An arginine sits in a loop of a bacterial TIGR00282 family metallophosphoesterase, near several acidic residues, a phenylalanine and a partly hydrophobic helix. This surface is the target for a 121-residue nanobody. All structures here are computer models, and every effect on binding is predicted from them rather than measured.

Target sequence: MRILMVGDIVGRTGRYFFMEQTPELKQARRIDAVIVNGENAAHGKGLTPSIFDELIKGGADVVTTGNHIWDNPKVMEIIDTEPFLLRPANYPEDTPGRGFCIFPVGKKKIGVINMAGRVFMQPPMDDPFRLGDKILKSMEKICDVILVDFHAEATSEKLAFANYFDGRVTAVVGTHTHIQTADERLLPKGTAYISDLGMVGAEHSILGMAIEPVVKKFLTGRPSKFEVAEGAAIYCAVQIDINDKTNKPTKIERVLIREKRHK

Starting nanobody: QLQLVETGGGLVKPGGSLRLSCVVSGFLIDLYPMAWVRQAPGKELEWVSSINIIFDSIYYEDSVKGRFTISTDNAKNTLYLQMSSLKPEDTAVYYCARLKTVRGRPVIEHWGQGTQVTVSS

Predicted complex (target, then binder):
Amino acid sequence: MRILMVGDIVGRTGRYFFMEQTPELKQARRIDAVIVNGENAAHGKGLTPSIFDELIKGGADVVTTGNHIWDNPKVMEIIDTEPFLLRPANYPEDTPGRGFCIFPVGKKKIGVINMAGRVFMQPPMDDPFRLGDKILKSMEKICDVILVDFHAEATSEKLAFANYFDGRVTAVVGTHTHIQTADERLLPKGTAYISDLGMVGAEHSILGMAIEPVVKKFLTGRPSKFEVAEGAAIYCAVQIDINDKTNKPTKIERVLIREKRHK
Amino acid sequence: QLQLVETGGGLVKPGGSLRLSCVVSGFLIDLYPMAWVRQAPGKELEWVSSINIIFDSIYYEDSVKGRFTISTDNAKNTLYLQMSSLKPEDTAVYYCARLKTVRGRPVIEHWGQGTQVTVSS
Repeated sequence: MRILMVGDIVGRTGRYFFMEQTPELKQARRIDAVIVNGENAAHGKGLTPSIFDELIKGGADVVTTGNHIWDNPKVMEIIDTEPFLLRPANYPEDTPGRGFCIFPVGKKKIGVINMAGRVFMQPPMDDPFRLGDKILKSMEKICDVILVDFHAEATSEKLAFANYFDGRVTAVVGTHTHIQTADERLLPKGTAYISDLGMVGAEHSILGMAIEPVVKKFLTGRPSKFEVAEGAAIYCAVQIDINDKTNKPTKIERVLIREKRHK
Repeated sequence: QLQLVETGGGLVKPGGSLRLSCVVSGFLIDLYPMAWVRQAPGKELEWVSSINIIFDSIYYEDSVKGRFTISTDNAKNTLYLQMSSLKPEDTAVYYCARLKTVRGRPVIEHWGQGTQVTVSS
């Protein structure tokens, strides 16, 4: 079994490149399932029903998110009814939506958990370690493969989370920082890990945003209106190869595709 | 398919006890907020109790608090309602339900066929 986990989709540039590249990757690499973080897909913040539909039609099986899920209020039209649109599980109990799902790939059951870190993150969230224990105690009974999108800022928290759940989940992948890390590996008890998937969005940008307004903010210390960058895109993901007899990952491989156009 | 199947209802004298069971298939009860609700003849649907294992939260309506206990058996994917000190006003059809939150309020997403509980002398 081969799983593709795709980084944060940033704006229109990110959505279009995701929809262009993902069907080709699925065929060429024989990908069985695709999980994508859609947190920044609506103009860099949040997600809409139509954009969710675009991602699904583009090849996603599950859309994860993060702390910006609520930034576009149109998400409220689908968050309670779409089983494959996730928001971090460690929001308070009464928060709309869900933080996990289970879906079939052939005879296998795939669990996906969306979780947020707390270090340098807003808003305040419940303890992801203890909540993860509760969810896994149930999911371990029926899921053959369990994948975690850990949406977090601090790499120390990402590593602590992954090592805490090492051997209990198939993969932990970090999201949020939009920079693909080069630390993909199998942890000692067999869990596949990368600190950050990266993003799908404009390559010539600051984390998907136009450069000049961001630099202006750093130079002046004053508020600056950030705009989503457009232009030649990058596609950041990981491919996870899973042995069908053991349900354990055998390989984690970075995927980085740069659009070859002059703009 | 999702199925919730309630059993354990019946006729019991005031002060007696019953244990209702709800066997669930198609999803894990540990991952979702679950509830017991009831409807007496000619009356509106009434919340009885709810449980959310993920958050360690349990709720009881005031009329049943101290007399009823909600619980789960995760290995059997089964929700229970232990009822004791039963009163004639507990007579109703009891339903097992899976909940979701809509606009900050609990709503019944799925429910079963119900089981009749009759408390009379």

Numbering runs sequentially along each chain, not by an antibody scheme. Initially, the binder's CDR1 meets the target helix around S138, CDR2 reaches target E93 and K134, and CDR3 meets target D94 and R98. Each step alters the reference, meaning the best design so far, and is compared with it.

Q: Could you tell me whether F55Y, K100Y and R103K together improve affinity?

A: No, predicted affinity drops. Binder F55 rests on target P92, E93 and L131, while K100 and R103 in CDR3 graze target D80. The variant cannot be placed reliably, so contacts offer no explanation. The starting design remains the reference.

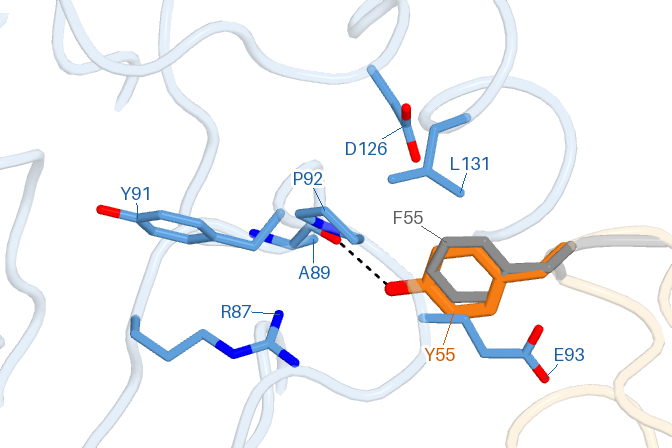
F55Y near target Y91, P92, E93 and L131, with the old side chain gray, the new one orange and target residues blue. These views use one predicted model apiece and draw its polar contacts as dashes; the text goes by what most predictions agree on, which may be fewer bonds.

Q: True or false: L28Y with I53R and F55L strengthens binding.

A: False; modelled binding weakens. Binder L28 lies against target S138 and I142, and I53 in CDR2 brushes target K134. An arginine might repel that lysine, but the variant's position is too uncertain to single out a cause.

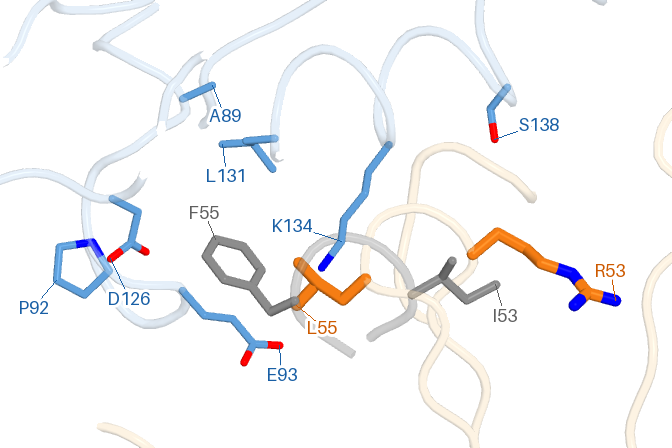
F55L and I53R near target P92, E93, L131 and K134.

Q: What is the predicted binding consequence of L28T, I53G and T101I?

A: None, essentially. In CDR3, I101 extends the threonine's contact with target D94 to T95 and P96. However, binder T28 only skims the helix, and binder D30 loses its salt bridge to target K141. Binder G53 still grazes target K134. Gains and losses may cancel, and the reference stands.

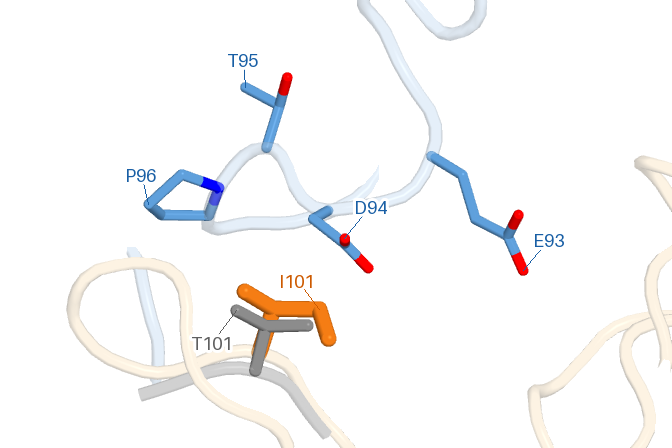
T101I beside target D94, T95 and P96.

Q: Rate L99S with K100Y: helps, hurts, or neutral?

A: Helps greatly, by prediction, and both substitutions are kept. Binder K100 only brushes target D80 and T81, whereas Y100 lies against target D80, G97 and R98. A broad ring plausibly suits the glycine backbone and flat arginine group. Binder S99 lightly touches target R98, where leucine has no steady contact.

The nanobody also shifts: its Y32 settles on target R98 and F100, and its Y59 hydrogen-bonds to target E93, while its F55 leaves target P92 and its T101 eases off target D94. Since K100Y also appears in the first step, the ring may need a smaller neighbour at 99 to pay off.

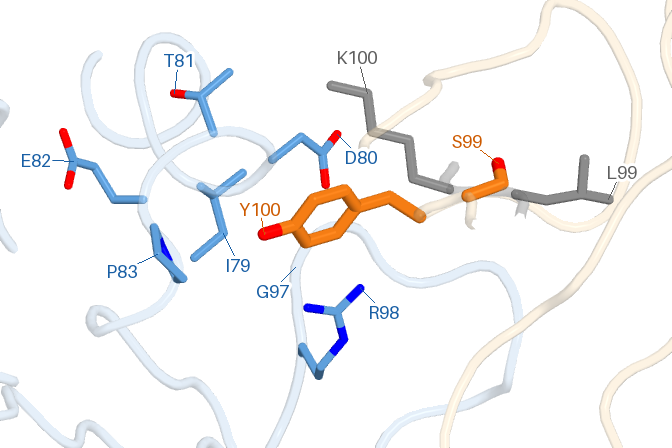
K100Y and L99S near target D80, G97 and R98.

Q: What do F55Y, R103K and V107T do to binding?

A: They enhance predicted binding, and all three enter the reference. Binder Y55 keeps the ring's contacts with target E93 and L131 and adds a hydrogen bond to the backbone of target Y91, a likely source of the gain. In CDR3, K103 gives up the arginine's salt bridge to target D94, and T107 rests on target D80 as valine does. Every substitution from the unfavorable first step is now present, so context matters.

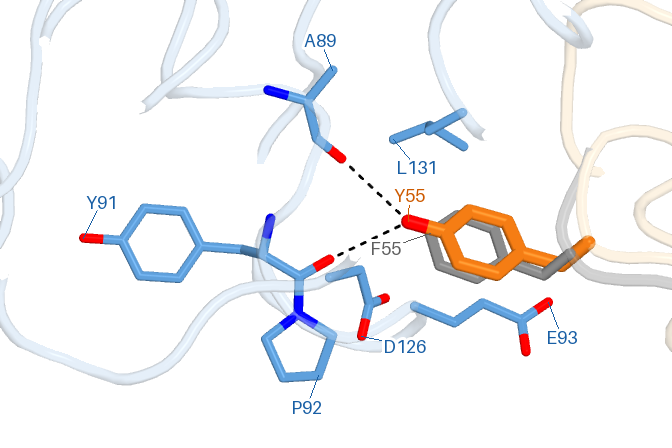
F55Y beside target Y91, E93 and L131.

Q: Would you say D30H with Y59H improves affinity?

A: No, computed affinity drops sharply. Binder D30 hydrogen-bonds to target S138 and pairs with target K141, while binder Y59 bonds to target E93. Histidine lacks the aspartate's charge and the tyrosine's reach. Either could matter, as no dependable bound arrangement emerges.

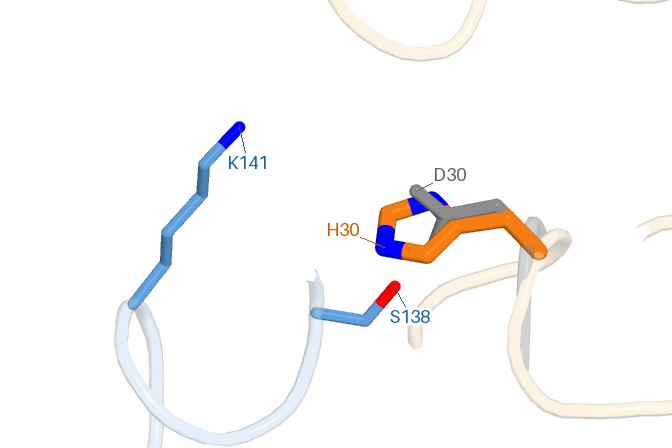
D30H beside target S138 and K141.

Q: True or false: L28T with S99L strengthens binding.

A: False; binding is predicted to weaken. Binder L28 spans target S138, K141 and I142, but threonine reaches only I142, and binder D30's salt bridge disappears. Binder L99 retains the serine's backbone hydrogen bond to target R98. The visible losses lie at the helix, yet L28T is part of the neutral third step, so leucine's bulk at 99 may contribute.

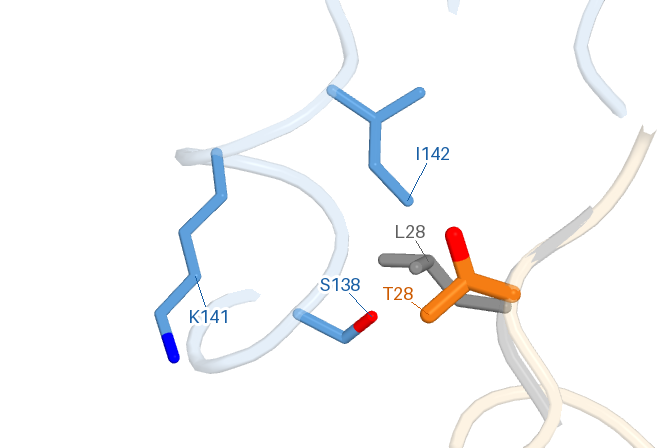
L28T beside target S138, K141 and I142.

Q: What is the expected effect of L31G with S99A on binding?

A: Decline, and a steep one. Glycine removes the CDR1 side chain that covers target F100 and S138. Alanine could in principle keep the backbone bond to target R98, making lost hydrophobic packing the likelier cause, though the model cannot seat this variant with confidence.

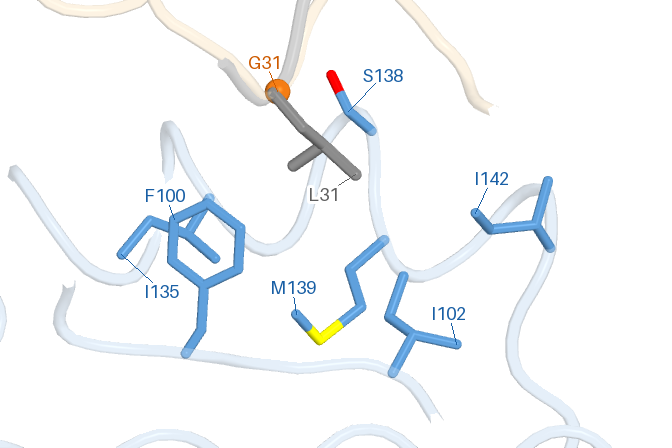
L31G, laid onto the reference's pose, near target F100, I135 and S138.

Q: Rate Y32W, Y100L and E109D: helps, hurts, or neutral?

A: Hurts, in the prediction. Binder W32 keeps target R98 but loses target F100, and binder L100 keeps target D80 but loses G97 and R98. Binder D109 drops the salt bridge to target R98, presumably because aspartate is one carbon too short. New contacts elsewhere, including a backbone bond from binder L31 to that arginine, apparently do not compensate.

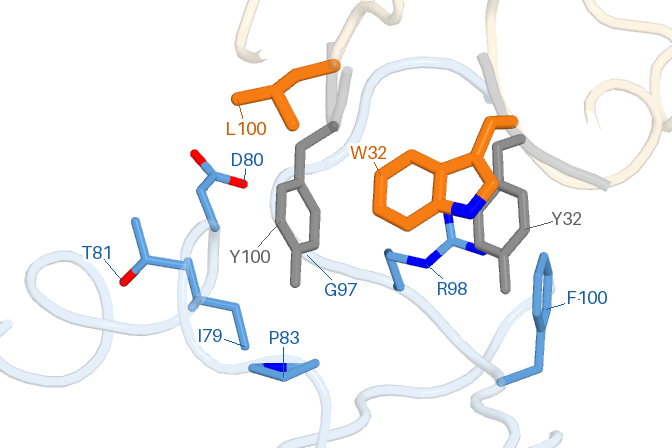
Y100L and Y32W near target D80, G97, R98 and F100.

Q: Explain what L28P, Y100K and E109D do to binding.

A: They impair modelled binding. Binder P28 retains only target I142 on the helix. Binder K100 hydrogen-bonds to the backbone of target D80 but leaves G97 and R98, and binder D109 again has no steady partner. The result fits a loosened hold on both helix and arginine.

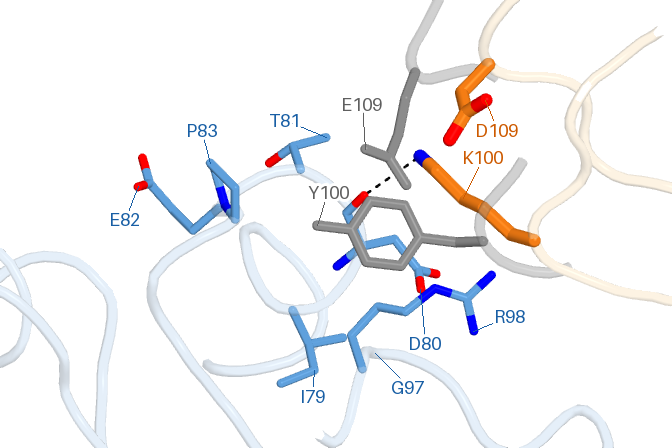
Y100K and E109D near target D80, G97 and R98.

Q: Could you tell me whether Y100I with V102Q improves affinity?

A: No, predicted affinity falls a long way. Binder I100 contacts only target D80. Binder V102 nestles against target E93 and D94, with a backbone hydrogen bond to D94, whereas glutamine keeps only E93. The losses spread: binder Y32 leaves target R98, and binder N52 loses its bond to target E93.

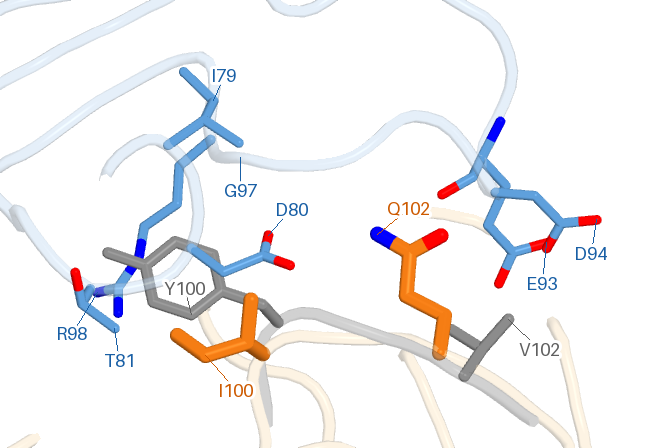
Y100I and V102Q near target D80, E93, D94 and R98.

Q: True or false: Y55F, V102E and T107H together strengthen binding.

A: False; computed binding is much weaker. Binder F55 regains target P92 but has no hydroxyl for the backbone of target Y91. Binder E102 loses the valine's contacts and brings a negative charge near target D80, probably causing repulsion, while binder H107 slips off that aspartate. Binder Y32 and S99 also lose target R98.

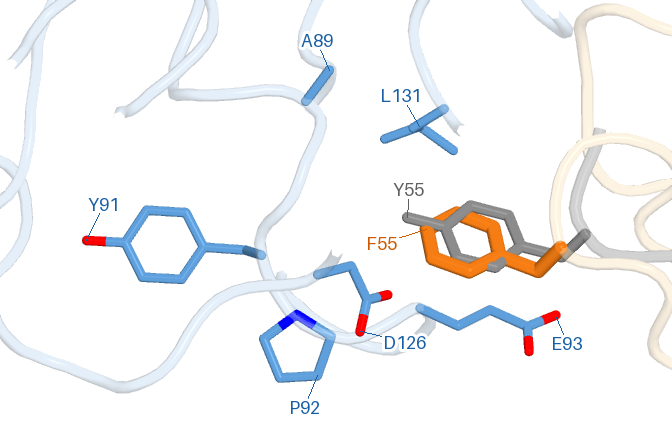
Y55F beside target Y91, P92, E93 and L131.

Q: Which word describes the predicted binding consequence of Y32W with Y55S?

A: Decline, by a wide margin. Serine lacks the ring that covers target E93 and L131, and tryptophan may fit poorly beside target R98 and F100. Both are inferences, since the variant has no trustworthy placement.

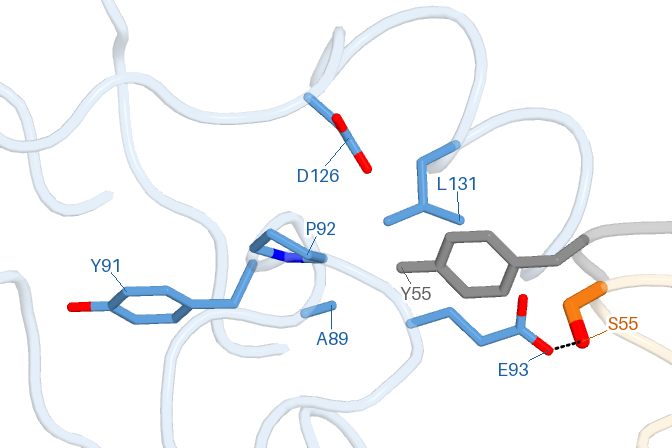
Y55S beside target Y91, E93 and L131.

Q: Rate D30S, S57N and T101S: helps, hurts, or neutral?

A: Neutral, as modelled, so the reference stays. Binder S30 keeps the hydrogen bond to target S138 without the salt bridge to K141, suggesting that bridge is dispensable. Binder N57 preserves the bond to target E93 and adds packing, while binder S101 grazes target D94 as threonine does.

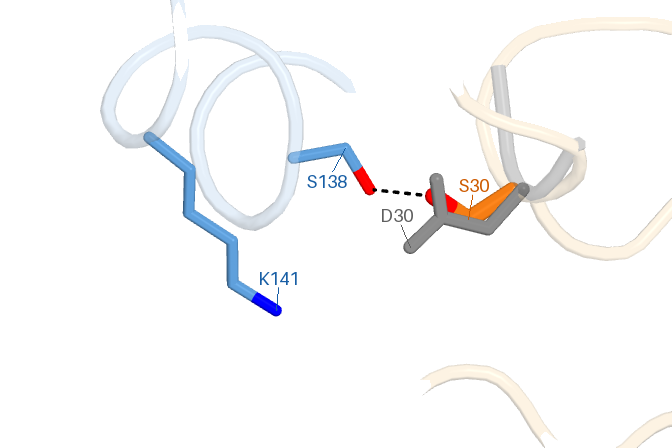
D30S beside target S138 and K141.

Q: What does Y32G with S99E do to binding?

A: It severely impairs predicted binding. Glycine deletes the ring lying on target R98 and F100. Glutamate might attract that arginine, but it could also crowd the place where binder S99 bonds to it. Without a reliable bound model, the cause stays open.

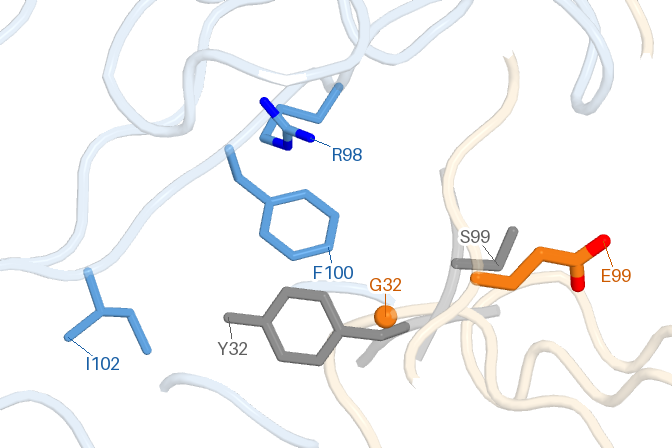
Y32G and S99E near target R98, F100 and I102.

The best design is the reference from the fifth step. It carries F55Y, L99S, K100Y, R103K and V107T, has a confidently modelled interface, and is predicted to bind far better than the start.

Final nanobody: QLQLVETGGGLVKPGGSLRLSCVVSGFLIDLYPMAWVRQAPGKELEWVSSINIIYDSIYYEDSVKGRFTISTDNAKNTLYLQMSSLKPEDTAVYYCARSYTVKGRPTIEHWGQGTQVTVSS

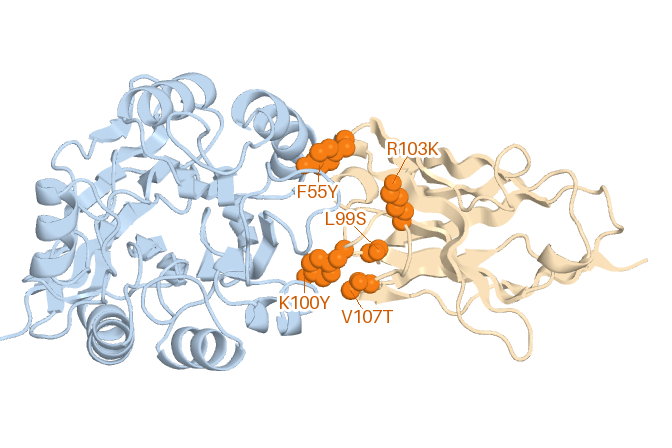
The whole final complex, with the target pale blue, the binder pale orange and side chains that differ from the start as orange spheres.

The predictions favor a binder that surrounds target R98 with tyrosines at 32 and 100, a small serine at 99 and a glutamate at 109, even with the binder's own R98 nearby. Along the target loop from Y91 to D94, they favor binder Y55 for its ring and hydroxyl, a compact valine at 102, and hydrogen-bond donors at 52, 57 and 59. Toward the helix, they favor binder leucines at 28 and 31 and a hydrogen-bonding residue at 30.

Because substitutions come in groups, each preference is an inference. With that caution, the predictions argue against glycine at binder 31 or 32, tryptophan at 32, removing the ring at 55 or 100, shortening the acid at 109, and placing negative charge near target D80.